# Substitutions in an antibody Fv against a Campylobacter DUF2018 domain protein

The target, a DUF2018 domain protein from Campylobacter (possibly one domain of it): MISAYANTIMSIVKDEKSIKKDALFKRMNMKESEFNESLGFLHEHAFIRLEAISDGLFEAIIVHYEGN

The starting antibody Fv: VH: EVQLVESGAEVKKPGASVKVSCKASGYTFISYLMHWVRQAPGQRLEWMGWIRPIIGDAKYSQKFQDRVTITRDTSASTAYMELSSLRSEDTAIYYCARESRAKKLLSSGRGGSYLDYWGQGTLVTVSS VL: QSALTQPASVSGSPGQSITISCTGTSSVIGRYSYVSWFQQHPGKAPKLMLYDNRKRASGVSSRFSGSKSGNTASLTISGLQAEDEADYYCSSQLRGRIVVFGGGTKLTVL

Folding the sequences together gives this model.
């Protein structure tokens, strides 16, 4: 079963198609531990894909929607 | 220990269908994607698709999407691949393979997923 | 056809090292791609040897190592042994968890 936290995250990522992880977290009303657990669930079940990007000075994690 | 046990070999005529099963044990079935990969005699490995067992949706290779259906039975910890309208070129060994990914790599956004356990393969022979 | 190119065959003598290449376009093997390597003995299922470009699967000998540079991934087997004689496949995972396999490389140990 998919938790309410995970569904909230998935709804936002679905609408955005792609969003920075930190920007996604800032839109949540949940603890960072709950966010990471829920994001981990979505990633593990292939509802999202993570992409690390780096320009030498900055690293960002992009969350991509991969649900149906 | 993780095991994927596939159904036995099949002999089919052109135009028929085949349904191969893959019974999983040693892990939580719904927590991992299951892929199907085939290999014709002397040929390369060819990806056919995957299923997300928790909700039962699937993604298919464009080559097979018109003829393949991947399903699962969560109560039996079993995935299925059905290929219809069989042709002689569908003669191959059909494998199921589990996809895994380390949870701790989530914080870096680095690392992909990988097919860590494979079934023994099911030979499907299509002949007149 | 295959978006990943491997040599059809390679050979080496016992105790030597060999390298198998796997080359694709940037959309298939690029800066942020993750390559896996599989060993397949005749009549057997593929066995995962390496993942995430260079990480060894559980129980895989340290004689197997991997790297990726540009659009080419490499599998290196040091201290060749007779049991290393097999087919080797690279794979890359694309968006949507689509898997692309290389054409395979037959390793002969002479």

Binder residues carry the prefix H: for the heavy chain or L: for the light chain, and target residues have no prefix. Numbering is sequential along each chain. All structures and binding outcomes here are computed predictions, and none comes from an experiment.

The site covers a target helix that includes Leu39 to His45, a short loop at Ala46 and Phe47, and the following strand from Ile48 to Ala52. Lys21, Glu59 and the tail from Glu66 to Asn68 also border the binder. Each trial makes one substitution in the running best, which at first is the starting design.

## Trial 1: H:I30T

H:Ile30, in CDR-H1, hydrogen-bonds to His45 through its backbone. With threonine in its place, the design ranks about the same, and the substitution is not kept. H:Thr30 makes the same bond, probably because a main-chain contact asks little of the side chain.

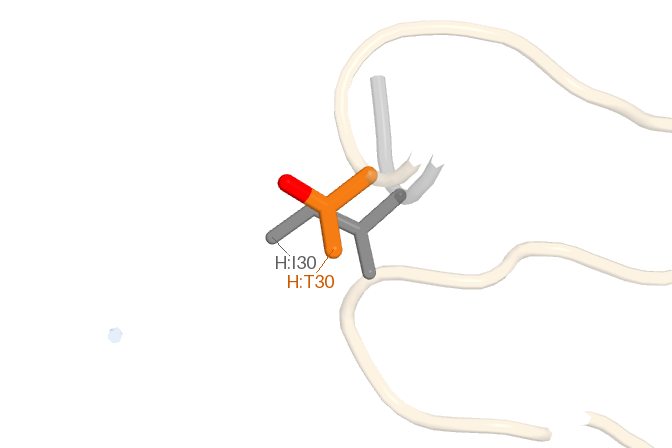
H:I30T, with the old side chain in gray and the new in orange; target residues, blue in these close-ups, are too distant to appear here. Only one of the repeated predictions is pictured each time, with dashes for its possible hydrogen bonds; the discussion ignores those that don't recur across predictions.

## Trial 2: H:L33A

H:Leu33, also in CDR-H1, rests against Ala46. The alanine variant is predicted to bind far worse, so leucine stays. The calculation cannot place this variant reliably on the target. A likely reason is that Ala46 is itself small, and a methyl group cannot span the space that leucine fills.

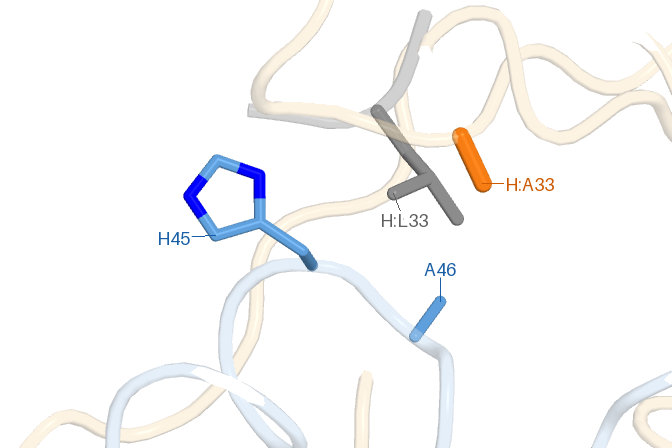
H:L33A beside target residues His45 and Ala46.

## Trial 3: H:R101V

H:Arg101, in CDR-H3, lies against His43 on the helix. Replacing it with valine is predicted to boost binding, and the variant becomes the running best.

H:Val101 contacts both His43 and Glu44. Elsewhere, the hydrogen bond from H:Arg52 to the Glu66 backbone disappears, as do the backbone bond between H:Gly109 and Ala52 and the salt bridge from L:Arg97 to Glu66. The old arginine has no salt bridge to offset the cost of partly burying its charge, so a compact nonpolar group may suit the helix surface better. The contacts do not show why this outweighs the losses.

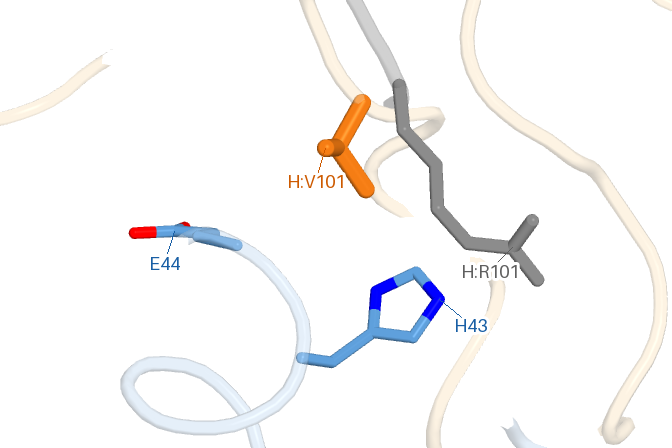
H:R101V with His43 and Glu44 of the target.

## Trial 4: L:G96K

L:Gly96, in CDR-L3, makes a backbone hydrogen bond to Glu66. Predicted affinity increases when it becomes lysine, and the substitution is carried forward with H:R101V.

L:Lys96 keeps that bond, and the backbone pairing of H:Gly109 with Ala52 returns. Lysine may help by bringing positive charge near the acidic tail, although no salt bridge appears. Replacing a flexible glycine could also steady the loop, and this trial cannot separate the two ideas.

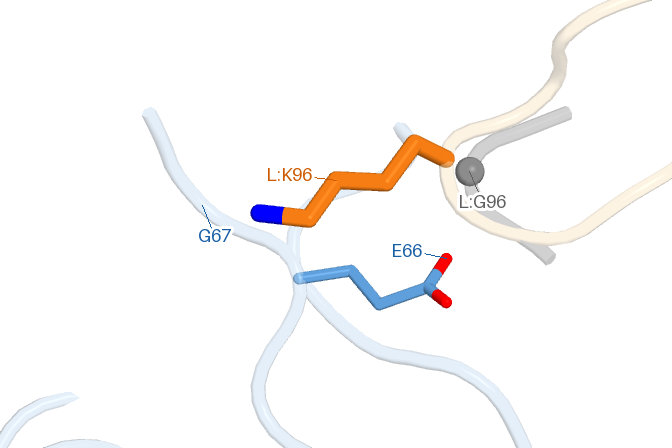
L:G96K near target residues Glu66 and Gly67.

## Trial 5: H:S31D

H:Ser31, in CDR-H1, only grazes Glu44 and His45. Aspartate leaves predicted binding essentially unchanged and is not adopted. H:Asp31 has just a faint contact with His45, which suggests that the position is too peripheral for the added charge to matter.

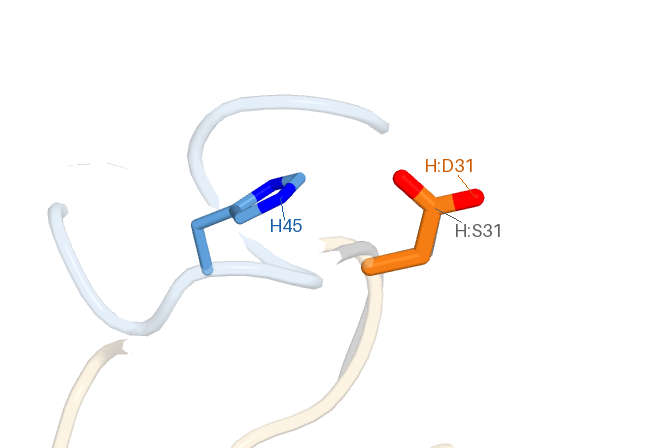
H:S31D next to the target's His45.

## Trial 6: H:S107A

H:Ser107, in CDR-H3, brushes Ile61. The calculation neither favors nor disfavors alanine here, and the running best stands. H:Ala107 lightly touches Lys21 and Ile61, so the serine hydroxyl seems to contribute little, and removing it creates no substantial packing.

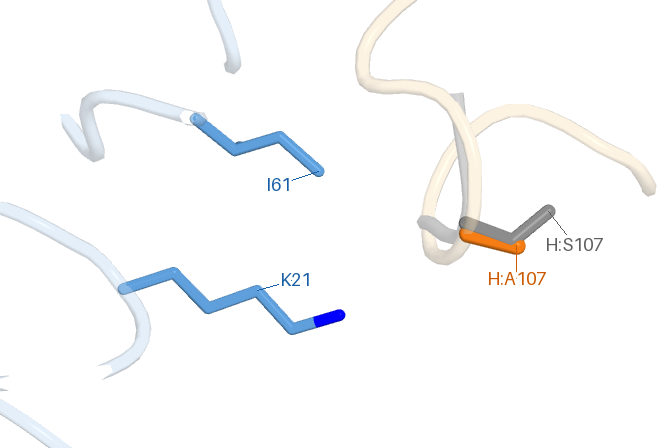
H:S107A with target residues Lys21 and Ile61.

## Trial 7: H:R52H

H:Arg52, in CDR-H2, hydrogen-bonds to the backbone of His45 and Ala46 while lying against His45 and Phe47. Histidine at this position ranks far worse and is set aside. No trustworthy bound arrangement emerges. Arginine's long side chain ends in a group well suited to donating hydrogen bonds to backbone carbonyls, and the shorter, mostly neutral histidine probably cannot match it.

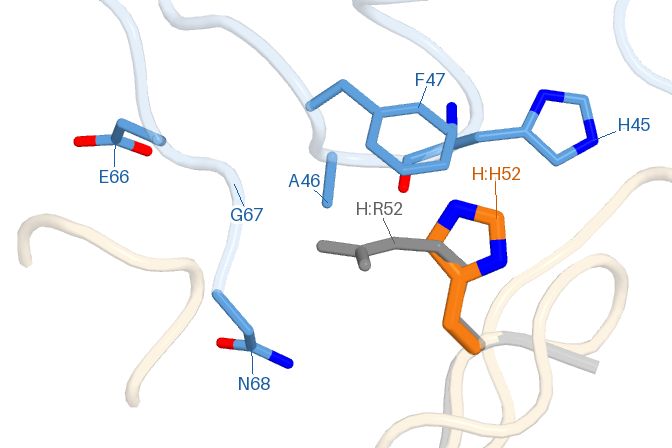
H:R52H laid onto the earlier design's pose, with target residues His45 to Phe47 and Glu66 to Asn68.

## Trial 8: H:K103R

H:Lys103, in CDR-H3, has no consistent contact with the target. The arginine variant is predicted to bind about equally well, and lysine is retained. H:Arg103 finds no steady partner either, so exchanging one positive side chain for another appears to leave the interface alone.

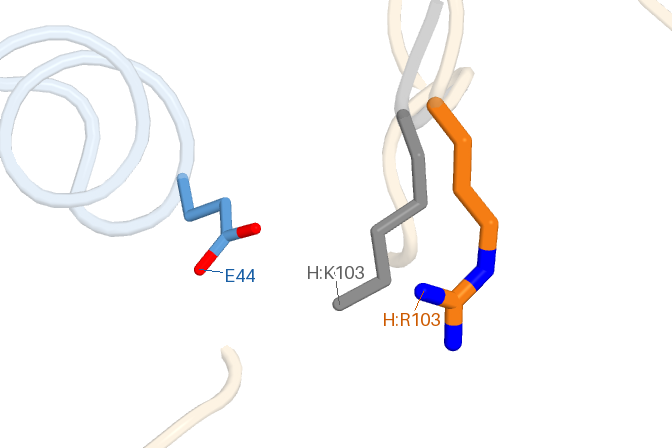
H:K103R shown with the target's Glu44.

## Trial 9: H:A58G

H:Ala58, in CDR-H2, makes no lasting contact with the target. Changing it to glycine has no clear effect on the ranking, and the running best is unchanged. H:Gly58 just reaches Asn68, but a glancing contact with the last residue of the chain is presumably worth little.

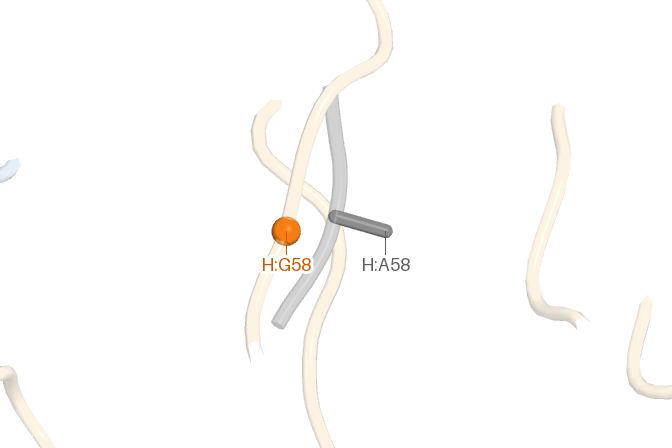
H:A58G, with no target residue near enough to be drawn.

## Trial 10: H:L106I

H:Leu106, in CDR-H3, sits on a patch formed by Leu39, Gly40 and Leu50, and its backbone hydrogen-bonds to Lys21. Predicted affinity holds level with isoleucine, so leucine remains.

H:Ile106 keeps these contacts and adds Asn36, while L:Arg97 gains packing against His43. The patch seems to accept either isomer, and the extra contacts bring no predicted advantage.

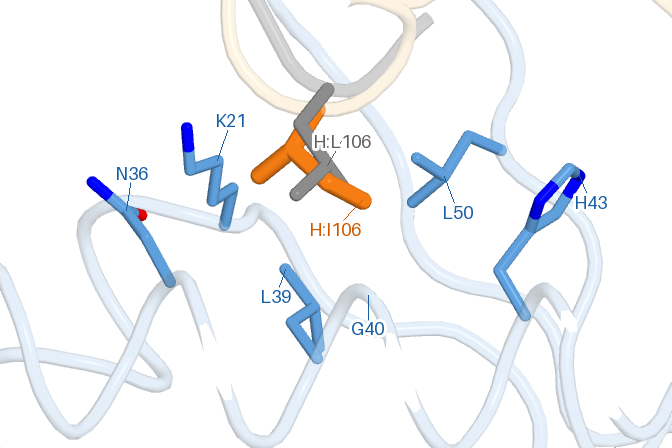
H:L106I among target residues Lys21, Asn36, Leu39, Gly40, His43 and Leu50.

## Trial 11: H:R110I

H:Arg110, in CDR-H3, contacts Ala52 and forms a salt bridge with Glu59. The isoleucine variant ranks on a par with the running best and is not taken forward.

H:Ile110 gives up the salt bridge but lies along the strand at Leu50, Glu51 and Ala52, and L:Tyr32 gains contact with Ala52. Meanwhile H:Leu106 loses its bond to Lys21 and its contact with Gly40, and H:Gly109 loses its bond to Ala52. The added nonpolar packing may roughly balance these losses.

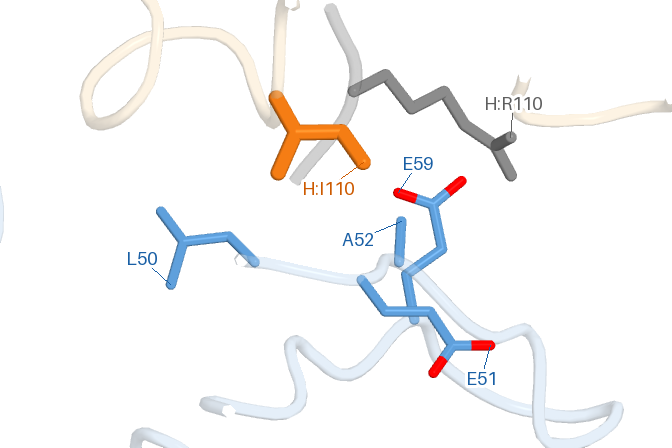
H:R110I with Leu50, Glu51, Ala52 and Glu59 of the target.

## Trial 12: L:R97K

In the running best, L:Arg97 of CDR-L3 hydrogen-bonds to both the backbone and the side chain of His43 and leans on Ala46. Lysine is predicted to diminish binding greatly, so arginine stays.

L:Lys97 still touches Ala46, but the bonds to His43 are gone, and H:Leu33 loses its contact with His45. Positive charge alone is apparently insufficient. Arginine's flat guanidinium group can donate hydrogen bonds across a wider span than lysine's amine, which probably lets it engage both parts of His43.

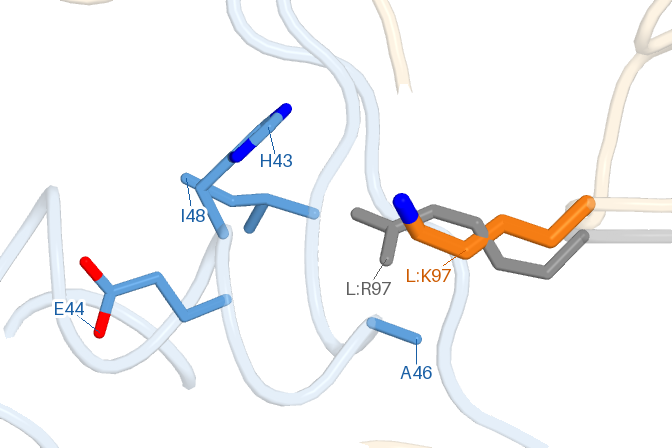
L:R97K beside target residues His43, Glu44, Ala46 and Ile48.

## Trial 13: H:R52T

Threonine replaces H:Arg52, which bonds to the backbone of His45 and Ala46 and contacts Phe47. The variant is strongly disfavored by the calculation and is dropped. Its placement on the target is too uncertain to give contacts. Threonine can donate a hydrogen bond, but it is likely much too short to reach the same backbone groups.

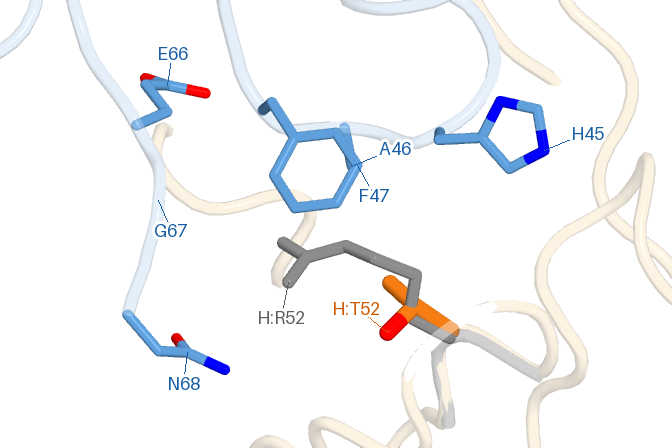
H:R52T superimposed on the earlier design's pose, with target residues His45 to Phe47 and Glu66 to Asn68.

## Trial 14: H:R52I

Isoleucine puts a purely nonpolar side chain where H:Arg52 meets His45, Ala46 and Phe47. Predicted affinity decreases sharply, and the running best keeps arginine. The variant has no dependable modelled complex. Together with histidine and threonine, this suggests that the position needs reach and hydrogen bonding combined, and that a shorter hydrophobic group cannot compensate.

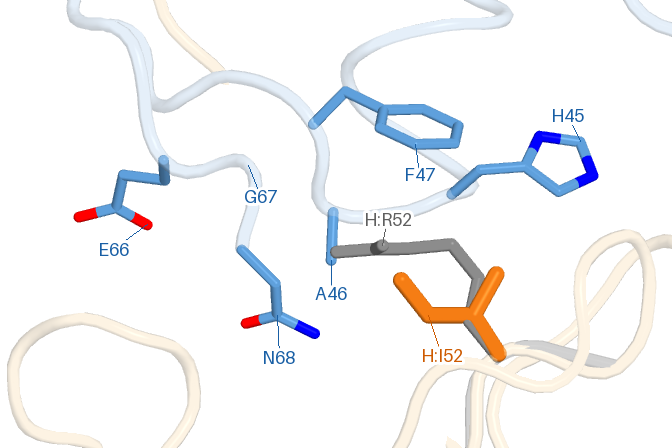
H:R52I placed on the earlier design's pose, alongside target residues His45 to Phe47 and Glu66 to Asn68.

## Trial 15: L:R97L

Leucine takes the place of L:Arg97, the partner of His43 and Ala46. This design is predicted to bind much worse and is discarded. The calculation does not settle on a binding mode. Leucine could in principle cover Ala46, but its side chain cannot hydrogen-bond to His43, a plausible cause of the drop.

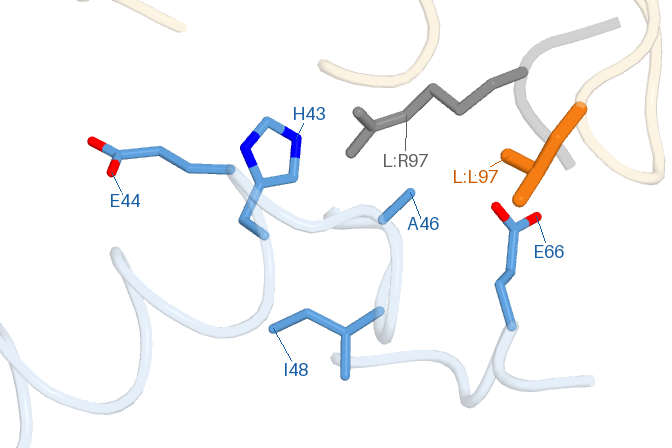
L:R97L overlaid on the earlier design's pose, with target residues His43, Glu44, Ala46, Ile48 and Glu66.

## Trial 16: L:R97Y

Tyrosine brings a ring and a hydroxyl to the spot where L:Arg97 bonds to His43 and touches Ala46. It ranks far worse, leaving the running best as it is. No reliable contacts can be read for the variant. A lone hydroxyl on a rigid ring probably cannot reproduce arginine's bonding geometry, in line with the lysine and leucine results.

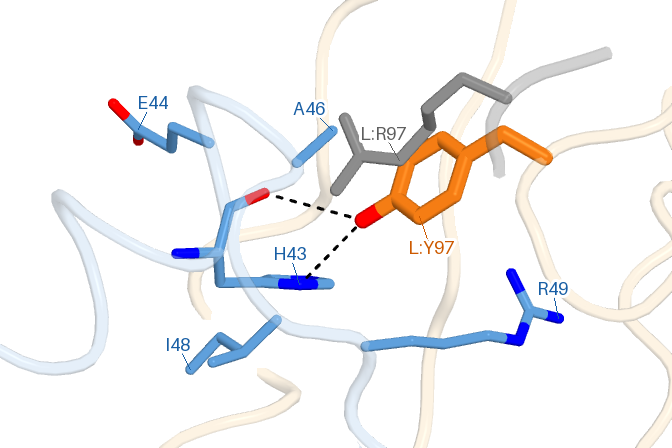
L:R97Y with target residues His43, Glu44, Ala46, Ile48 and Arg49.

## Trial 17: H:L33T

H:Leu33 contacts both His45 and Ala46 in the running best. Threonine is predicted to diminish binding severely and is not kept. How the variant would sit on the target is unresolved. Threonine and alanine differ in polarity but are both shorter than leucine, so lost nonpolar reach is the simplest reading of both results.

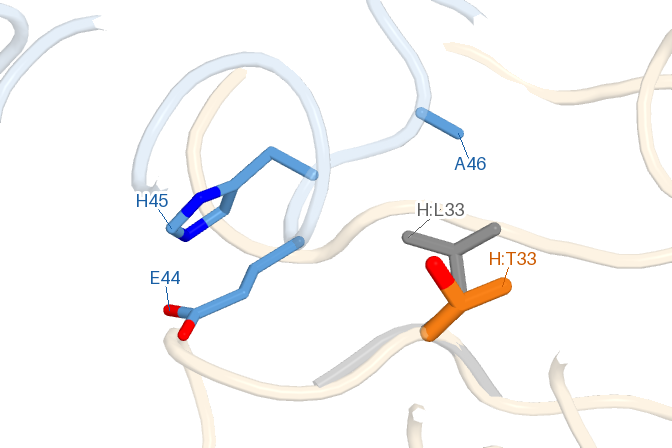
H:L33T set onto the earlier design's pose, near target residues Glu44, His45 and Ala46.

## Trial 18: H:I30V

Valine trims one carbon from H:Ile30, whose backbone bonds to His45. Predicted binding stays about the same, and isoleucine remains. H:Val30 preserves the bond, as threonine does, supporting the idea that this position acts mainly through its main chain.

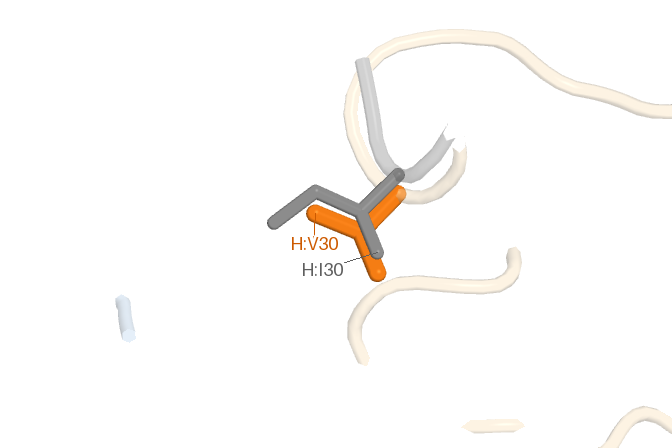
H:I30V, with no target residue close enough to show.

## The final design

The overall best design: VH: EVQLVESGAEVKKPGASVKVSCKASGYTFISYLMHWVRQAPGQRLEWMGWIRPIIGDAKYSQKFQDRVTITRDTSASTAYMELSSLRSEDTAIYYCARESVAKKLLSSGRGGSYLDYWGQGTLVTVSS VL: QSALTQPASVSGSPGQSITISCTGTSSVIGRYSYVSWFQQHPGKAPKLMLYDNRKRASGVSSRFSGSKSGNTASLTISGLQAEDEADYYCSSQLRKRIVVFGGGTKLTVL

It carries H:R101V and L:G96K and ranks far better than the starting design. Its interface is predicted with moderate confidence, so individual contacts deserve some caution.

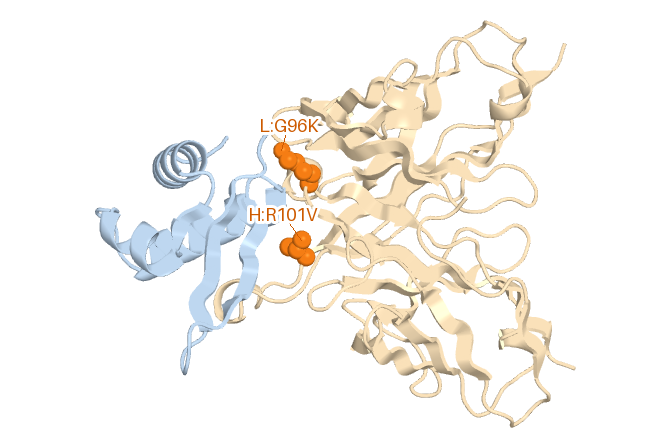
The whole final complex, with the target in pale blue, the binder in pale orange and the side chains changed by H:R101V and L:G96K as orange spheres.

## What this target wants from a binder

The predictions favor a binder that holds the end of the helix and the adjoining loop, from His43 to Phe47. H:Arg52 bonds to the backbone of His45 and Ala46, L:Arg97 bonds to His43, and H:Leu33 supplies nonpolar bulk against His45 and Ala46. Every replacement tried at these positions is strongly disfavored.

Around that core, the calculation prefers compact H:Val101 to arginine against His43 and Glu44, and L:Lys96 to glycine near Glu66. The patch at Leu39 and Leu50 accepts H:Leu106 or H:Ile106, and the strand side accepts either the salt bridge of H:Arg110 or the packing of H:Ile110. H:Ile54, H:Ile55 and H:Leu105 add hydrophobic contacts in the final model, but their importance is untested. The substitutions tried at H:Ile30, H:Ser31, H:Ala58, H:Lys103 and H:Ser107 make little predicted difference.

The predictions argue against shortening H:Leu33 and against replacing H:Arg52 or L:Arg97. At L:Arg97, even a lysine that keeps the charge carries a large predicted cost.